# A nanobody against a helical face of a STAS/SEC14 domain

A glutamine on a helix of the target, a STAS/SEC14 domain-containing protein from Alteromonadaceae, is met by all three complementarity-determining regions (CDRs) of the starting nanobody. Nothing here is measured: the structures are predicted, and every judgement of binding is drawn from them.

Target: MTDYQRVHGSVSIELQDRILILHAEGPANADLIQQYQHDVKHYRELLRGKPWGNLVVFYNEPLFPPDARELMYQSIQRSRESGMVAVAVVLSDVNSPLTVRHFWDAIYTHVDMPHDFFDSQDQACEWLKTFL

Starting nanobody: QVQLVESGGGLVQSGDSLRLSCTASGRTYILNSMGWYRQAPGKRRELVADIKTNGKTLYADSVKGRFTISRDNTKDTVYLQMNSLKPEDTAVYYCNAFSPKENKEYWGKGTQVTVSS

Structure prediction before any mutation:
């Protein structure tokens, strides 16, 4: 009763200029994605109208089951509509990096979201600035 | 059916403090976000503060350092301590809660806060 009723994983959000920085720890469930969609509305409104970049730092096992995949597609499209022009991904402390890279590459490709993978937040940030 | 009941609004002078509280009843699922929005006449409703079950908070820039949000998870109650109130804080304050399982927001009826100069 208690565990399956909870949000699994975590997403923290911070904004630095026009780069929205997410620290996302899996394993995740659909509840986490819905909570994130609620939380990110504030930032989408602040950023709306001009290009912004998304820097995502993944930890642990940032994967989710297929039922949450459609929710993630919808979330990315909403951010794109608010002005998100690119996503930079950093795998910080991830159990299966090649699997995670493939998983997220497929997600961003499916929604035609410009994206790439980087070894550090500094490299990711410099790349995002080329779109701003 | 989730119901949110606010209390603590009122008329105060610039520089005064107020404490709002909001209690949720009737939830089936965890209200992972509880918080406060406000709306002044002729303006859009805006976020004031939000707090998660794990204690993580978010504040609008306009209230940082003056307002403090807290919650008691055992009572499904959220509090907003508003210090150093300014006339621009005048608004109807609405309690808000979000159930990620249901993907559903709940709203209180609002409580008026009026700050005179």
């Amino acid at each position: 009763m208690t565990d399956y009723q909870r949000v699994h994983g975590s997403v923290s959000i911070e904004l630095q200029d026009r780069i929205l920085i997410l620290h996302a720890e899996g394993p995740a469930n659909a509840d986490l994605i819905q909570q994130y969609q609620h939380d990110v509305k504030h930032y989408r409104e602040l950023l709306r109208g001009k290009p912004w970049g998304n820097l995502v730092v993944f930890y642990n096992e940032p994967l989710f089951p297929p039922d949450a995949r459609e929710l993630m597609y919808q979330s990315i499209q909403r951010s794109r509509e608010s002005g998100m022009v690119a996503v930079a991904v950093v795998l910080s402390d991830v159990n299966s990096p090649l699997t995670v890279r493939h998983f997220w590459d497929a997600i961003y490709t499916h929604v035609d979201m410009p994206h790439d993978f980087f070894d550090s937040q500094d490299q990711a940030c410099e790349w995002l600035k080329t779109f701003l | 059916q989730v119901q949110l009941v606010e209390s603590g609004g009122g008329l105060v002078q610039s520089g005064d403090s107020l404490r709002l509280s909001c209690t949720a009843s009737g939830r089936t699922y965890i209200l992972n976000s509880m918080g406060w929005y406000r709306q002044a006449p002729g303006k859009r409703r805006e976020l004031v503060a939000d707090i998660k079950t794990n204690g993580k908070t978010l504040y609008a820039d306009s209230v940082k350092g003056r307002f403090t949000i807290s919650r008691d998870n055992t009572k499904d109650t959220v509090y907003l301590q508003m210090n150093s109130l300014k006339p621009e804080d005048t608004a109807v304050y609405y309690c808000n809660a979000f159930s990620p399982k249901e993907n559903k927001e709940y709203w209180g009826k609002g409580t008026q806060v009026t700050v005179s100069s």

Numbering is sequential along each chain and follows no antibody scheme. The glutamine is target Gln35. Each trial makes substitutions in the incumbent, the best nanobody so far, and is compared with it. Residues belong to the binder unless marked as the target's.

## The rim of Gln35

Trial 1 changes serine 33 to aspartate, proline 100 to valine and glutamate 102 to tyrosine, and is predicted to destabilize the complex severely. In the incumbent, Ser33 of CDR1 hydrogen-bonds to target Gln35, while Pro100 of CDR3 rests against target Val7, Asp31 and Gln35. Glu102 has no stable partner. The variant cannot be placed reliably, perhaps because it adds negative charge near target Asp39 and loosens CDR3.

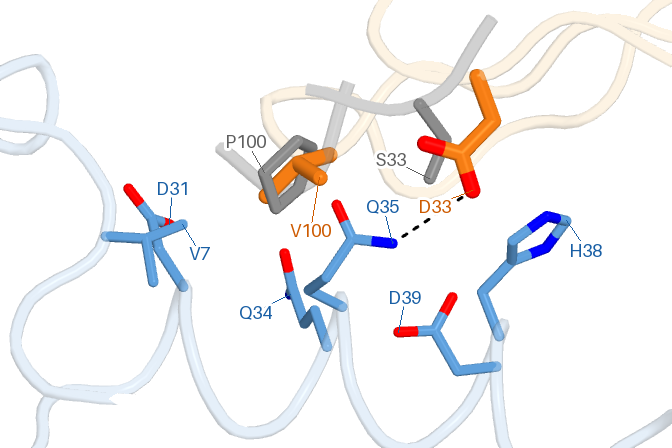
Proline 100 to valine and serine 33 to aspartate near target Gln35, with old side chains gray, new ones orange and target residues blue. In every panel, a dashed line is a polar contact in that particular model; the text counts only contacts that most of the models share.

Trial 2, isoleucine 30 to proline with serine 33 to threonine, is expected to hurt. Threonine keeps the hydrogen bond and adds packing on target His38, while proline gives up a faint contact with target Gln5 and Arg6. Framework Arg44 gains a salt bridge to target Glu45, but Lys56 and Leu58 of CDR2 leave target Ser12 and Tyr43, which may outweigh the gains.

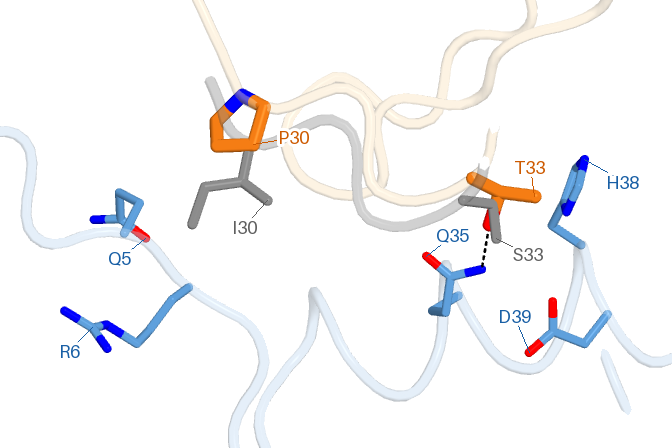
Serine 33 to threonine and isoleucine 30 to proline, with target Arg6, Gln35 and His38.

Trial 3 takes serine 33 to glycine and lysine 101 to glutamate, a pair predicted to destabilize the complex. Glycine has no hydroxyl to offer target Gln35, and the charge reversal trades a salt bridge with target Asp31 for one with target Arg6. The Arg44 bridge appears again and Lys56 again loses its packing.

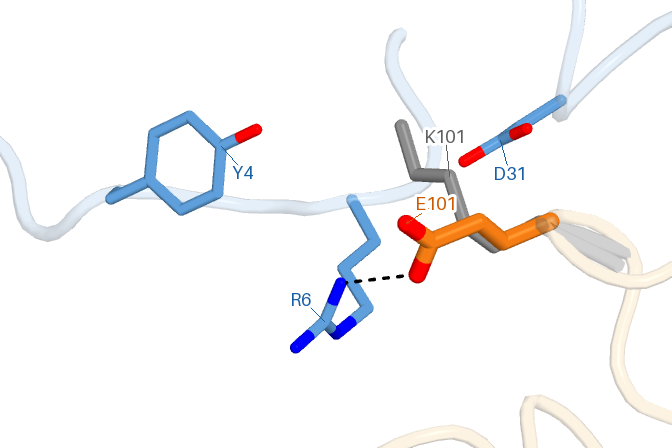
Lysine 101 to glutamate, with target Tyr4, Arg6 and Asp31.

## Gln34, His38 and Asp39 along the helix

In trial 4, phenylalanine 98 to serine and lysine 101 to valine are expected to hurt badly. The CDR3 ring lies across target Gln34, Gln35 and His38, a surface that serine is too small to cover, and valine cannot pair with target Asp31. No dependable binding mode emerges.

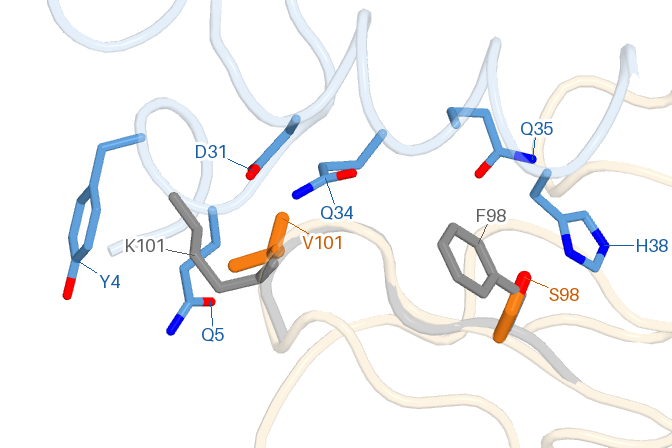
Lysine 101 to valine and phenylalanine 98 to serine, overlaid on the incumbent's pose near target Asp31 and His38.

Trial 5 combines lysine 52 to arginine, phenylalanine 98 to tyrosine and proline 100 to tyrosine, with strong destabilization predicted. Lys52 of CDR2 packs on target Gln35 and forms a salt bridge with target Asp39. All three side chains around the glutamine grow, so crowding may explain why the variant's placement is uncertain.

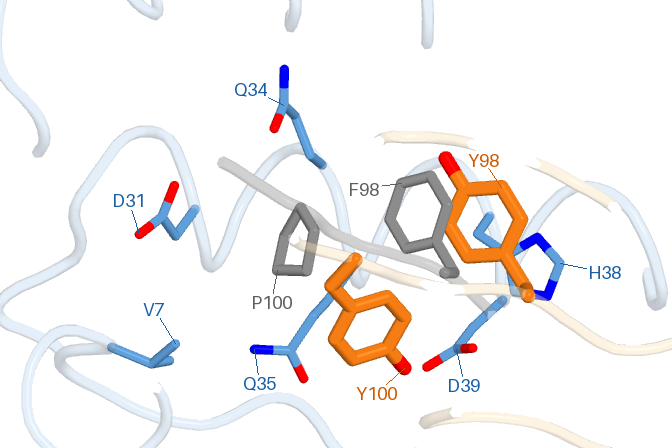
Proline 100 and phenylalanine 98 to tyrosine, with target Gln34, Gln35 and His38.

Asparagine 96 to glutamate and phenylalanine 98 to glutamine, in trial 6, are expected to hurt greatly. Asn96 only grazes target His38, so the loss of the ring's flat packing face is the more obvious suspect, although the new charge may contribute. The model settles on no credible arrangement.

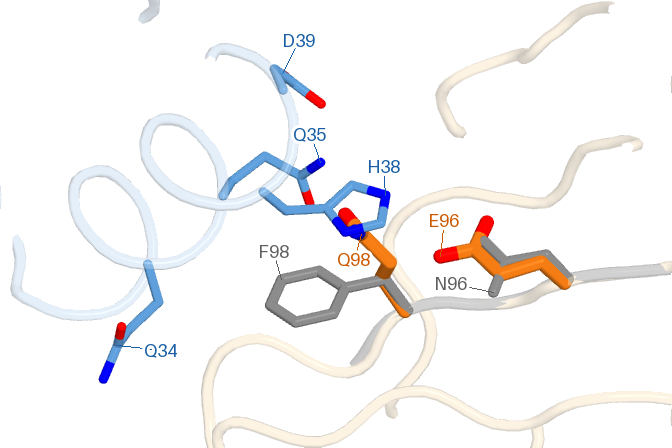
Phenylalanine 98 to glutamine and asparagine 96 to glutamate, overlaid on the incumbent's pose near target His38 and Asp39.

Trial 7 changes asparagine 32 to histidine and lysine 52 to alanine, and is predicted to destabilize the complex sharply. Asn32 of CDR1 hydrogen-bonds to target Gln35 and packs on it and on target Val7. Its amide gives way to a bulkier ring just as the bridge to target Asp39 is removed, and the variant has no trustworthy pose.

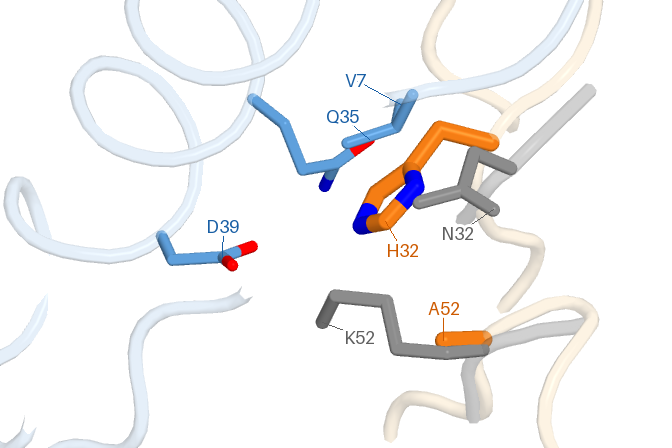
Asparagine 32 to histidine and lysine 52 to alanine, overlaid on the incumbent's pose near target Val7, Gln35 and Asp39.

## The strand and the helix beside it

Trial 8 brings isoleucine 30 to glutamate, lysine 56 to asparagine and asparagine 103 to glutamine, and is predicted to stabilize the complex. Gln103 in CDR3 keeps the packing on target Gln34 and adds a hydrogen bond, plausibly through its longer reach. Asn56 merely brushes the target strand from Ser10 to Ser12, where lysine packed on Ser12, and Glu30 grazes target Arg6. Leu58 gains packing on target Asp39, while Pro100 leaves target Val7 and Lys101 loses its salt bridge. The credit cannot be divided, and all three substitutions pass into the new incumbent.

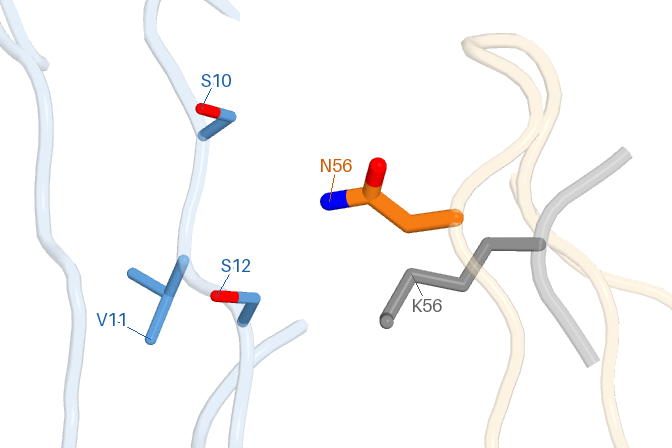
Lysine 56 to asparagine, with target Ser10, Val11 and Ser12.

Trial 9, with glutamate 30 to tyrosine, serine 33 to alanine and asparagine 56 to serine, is expected to hurt. The light contacts at 30 and 56 vanish, and alanine cannot hydrogen-bond to target Gln35. Asn32 also stops packing on that glutamine, losses that new packing of Lys101 on target Asp31 apparently does not repay.

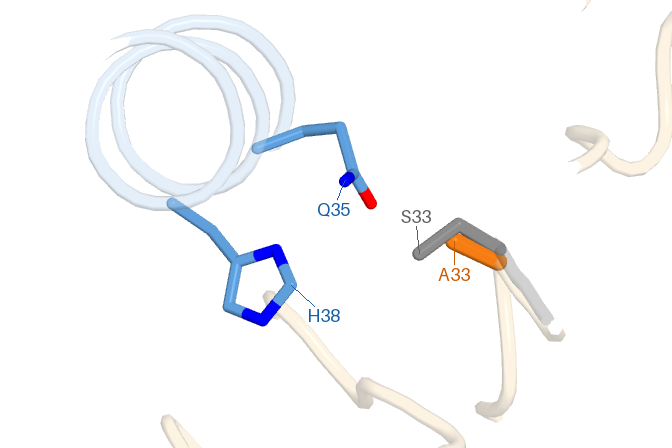
Serine 33 to alanine, with target Gln35 and His38.

## The helix from Gln35 to Lys41

For trial 10, asparagine 32 to glycine and aspartate 50 to methionine, the prediction is severe destabilization. Asp50 of CDR2 lies near the like-charged target Asp39, so a neutral replacement might seem attractive. However, glycine also removes the amide that holds target Gln35, and with no reliable pose any relief goes unseen.

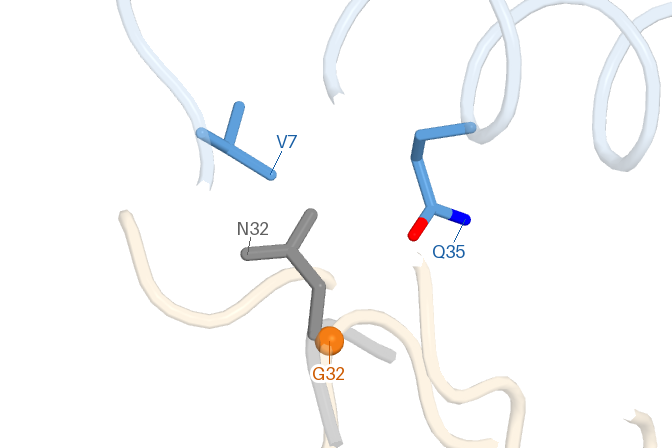
Asparagine 32 to glycine, overlaid on the incumbent's pose near target Val7 and Gln35.

Trial 11 changes aspartate 50 to isoleucine, leucine 58 to methionine and phenylalanine 98 to tyrosine, and is expected to hurt badly. It removes the same repulsion, but alters the leucine packed on target Asp39 and the ring on target His38. The variant cannot be positioned with confidence, and the old contacts do not single out a cause.

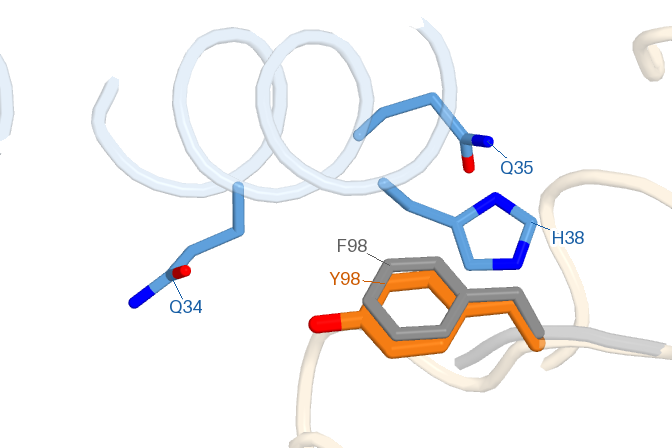
Phenylalanine 98 to tyrosine, overlaid on the incumbent's pose near target Gln34, Gln35 and His38.

Trial 12 pairs phenylalanine 98 to methionine with glutamate 105 to histidine, and is predicted to destabilize the complex greatly. Glu105 of CDR3 packs on target His38 and forms a salt bridge with target Lys41. Losing both its charge and the rigid ring probably undermines this part of the interface, and no convincing pose remains.

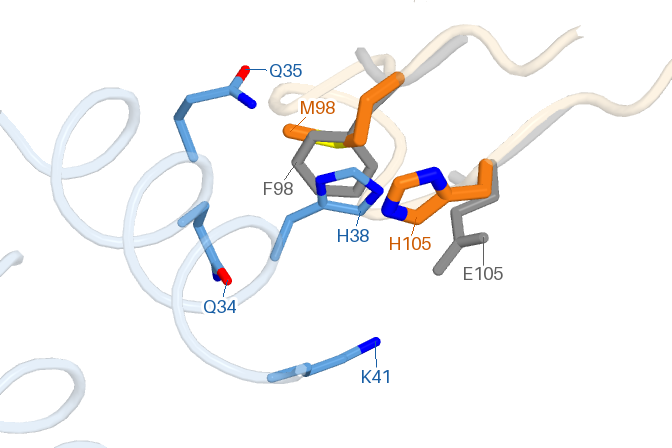
Phenylalanine 98 to methionine and glutamate 105 to histidine, overlaid on the incumbent's pose near target His38 and Lys41.

## The flanks at Arg6 and Tyr43

In trial 13, tyrosine 29 to phenylalanine, asparagine 32 to lysine and asparagine 56 to glycine are expected to hurt severely. Tyr29 packs on target Arg6 and makes a backbone hydrogen bond with it, whereas phenylalanine holds no lasting contact. Lys32 only skims target Gln35, without the hydrogen bond or the packing on target Val7, and Gly56 leaves the strand. CDR1 thus appears to lose much of its hold.

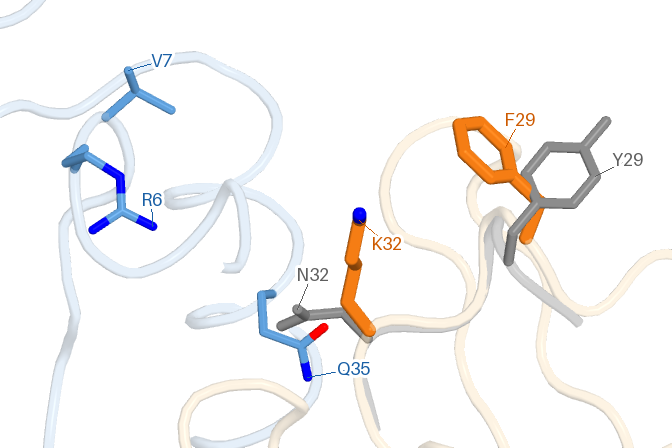
Asparagine 32 to lysine and tyrosine 29 to phenylalanine, with target Arg6, Val7 and Gln35.

Trial 14, leucine 58 to isoleucine with lysine 101 to arginine, is predicted to stabilize the complex. Isoleucine, branched nearer the backbone, keeps the packing on target Asp39 and adds target Tyr43. Arginine packs on target Gln5, where lysine only grazed target Asp31. Both may contribute by extending the packed surface, and both enter the incumbent.

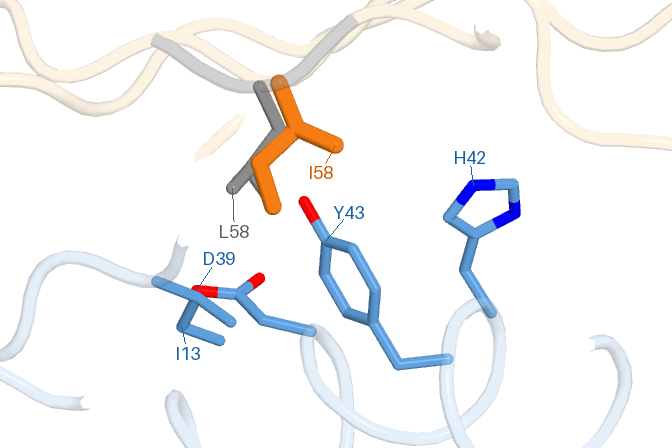
Leucine 58 to isoleucine, with target Ile13, Asp39, His42 and Tyr43.

## CDR2 and CDR3 across the helix

Trial 15 turns lysine 52, isoleucine 58 and phenylalanine 98 to serine, and is expected to hurt greatly. The short side chains can supply neither the salt bridge to target Asp39 nor comparable packing from target Gln34 to Tyr43. The variant finds no well-defined place on the target.

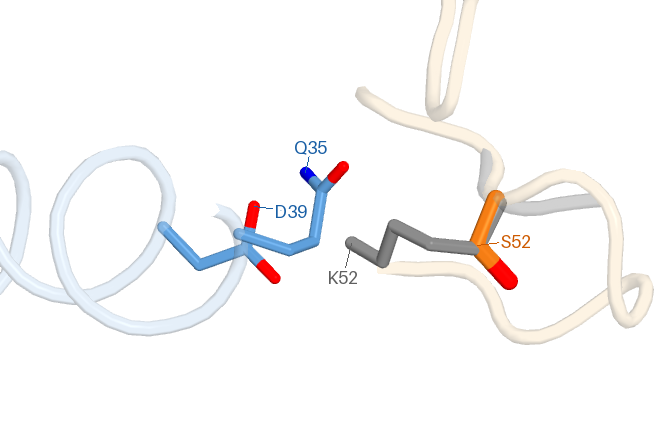
Lysine 52 to serine, overlaid on the incumbent's pose near target Gln35 and Asp39.

Trial 16 makes phenylalanine 98 to tyrosine, proline 100 to isoleucine and glutamine 103 to asparagine, with strong destabilization predicted. Tyr98 loses target Gln34, Ile100 loses target Gln35, and the shorter Asn103 gives up its hydrogen bond and scarcely reaches target Gln34. The nanobody shifts and Asn32 releases target Val7 and Gln35, suggesting that the fit of CDR3 helps to position CDR1.

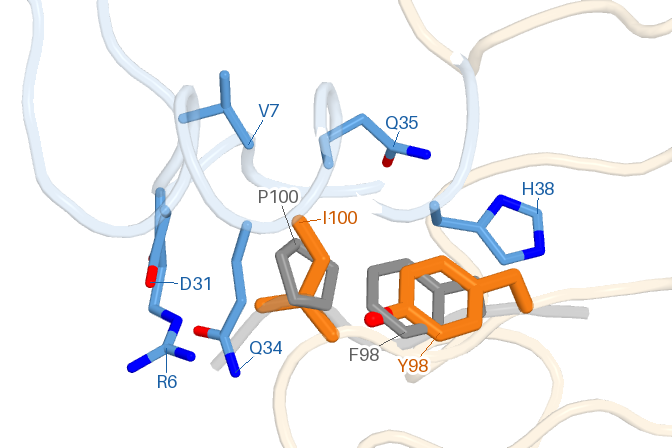
Proline 100 to isoleucine and phenylalanine 98 to tyrosine, with target Asp31, Gln34, Gln35 and His38.

Trial 17, isoleucine 58 to leucine, phenylalanine 98 to tyrosine and arginine 101 to lysine, is expected to hurt. Tyrosine keeps the ring's packing and hydrogen-bonds to the backbone of target Gln34, but Glu105 loses a hydrogen bond to target His38. Leu58 exchanges target Tyr43 for Ile13, and Lys101 leaves target Gln5 to brush Arg6 and Asp31. Because the substitutions of trial 14 are also undone, tyrosine cannot be blamed alone.

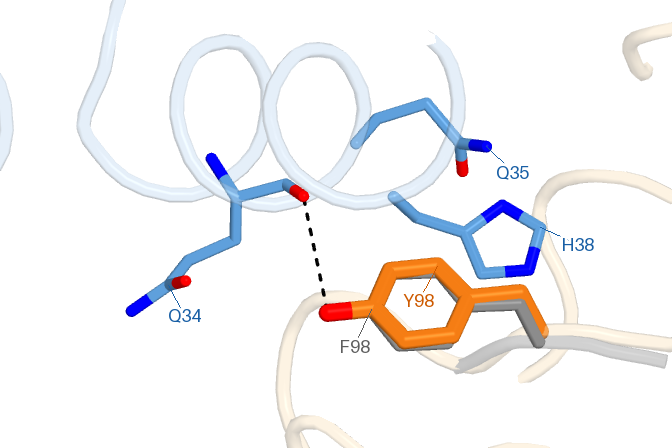
Phenylalanine 98 to tyrosine, with target Gln34, Gln35 and His38.

## What the site asks of a binder

The best design is that of trial 14, carrying Glu30, Asn56, Ile58, Arg101 and Gln103. Its interface is modelled with confidence, and its complex is predicted to be far more stable than the starting one.

Final nanobody: QVQLVESGGGLVQSGDSLRLSCTASGRTYELNSMGWYRQAPGKRRELVADIKTNGNTIYADSVKGRFTISRDNTKDTVYLQMNSLKPEDTAVYYCNAFSPREQKEYWGKGTQVTVSS

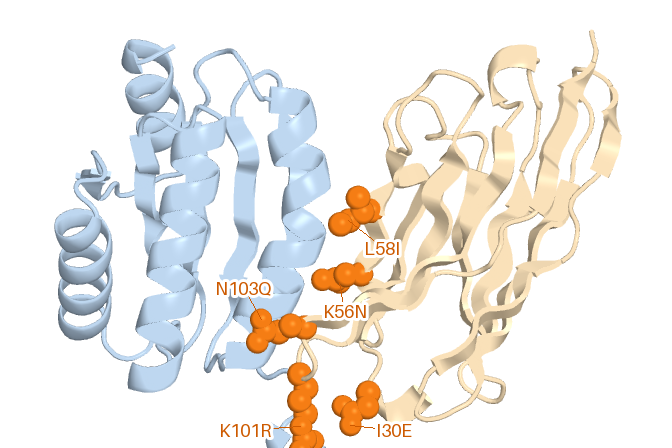
The final complex, with the target pale blue, the binder pale orange and side chains that differ from the start as orange spheres.

The predictions favor enclosing target Gln35 with a small amide at 32, a hydroxyl at 33, lysine at 52, phenylalanine at 98 and proline at 100. Lys52 and Glu105 complement the charges of target Asp39 and Lys41, while in the framework Arg44 pairs with target Glu45 and Leu47 packs on target His42.

The predicted gains come around this core, in designs with an amide at 103 long enough to hydrogen-bond to target Gln34, a branched hydrophobic side chain at 58 against target Tyr43, and arginine at 101 against target Gln5. Glu30 and Asn56 accompany these with little contact of their own.

The predictions argue against shrinking or crowding the side chains around target Gln35. Every variant that replaces Asn32, Lys52, Phe98 or Pro100 is expected to hurt, as are both that put a hydrophobic residue in place of Asp50, despite its like-charged neighbor. Since no substitution is tested alone, these preferences remain inferences from combinations.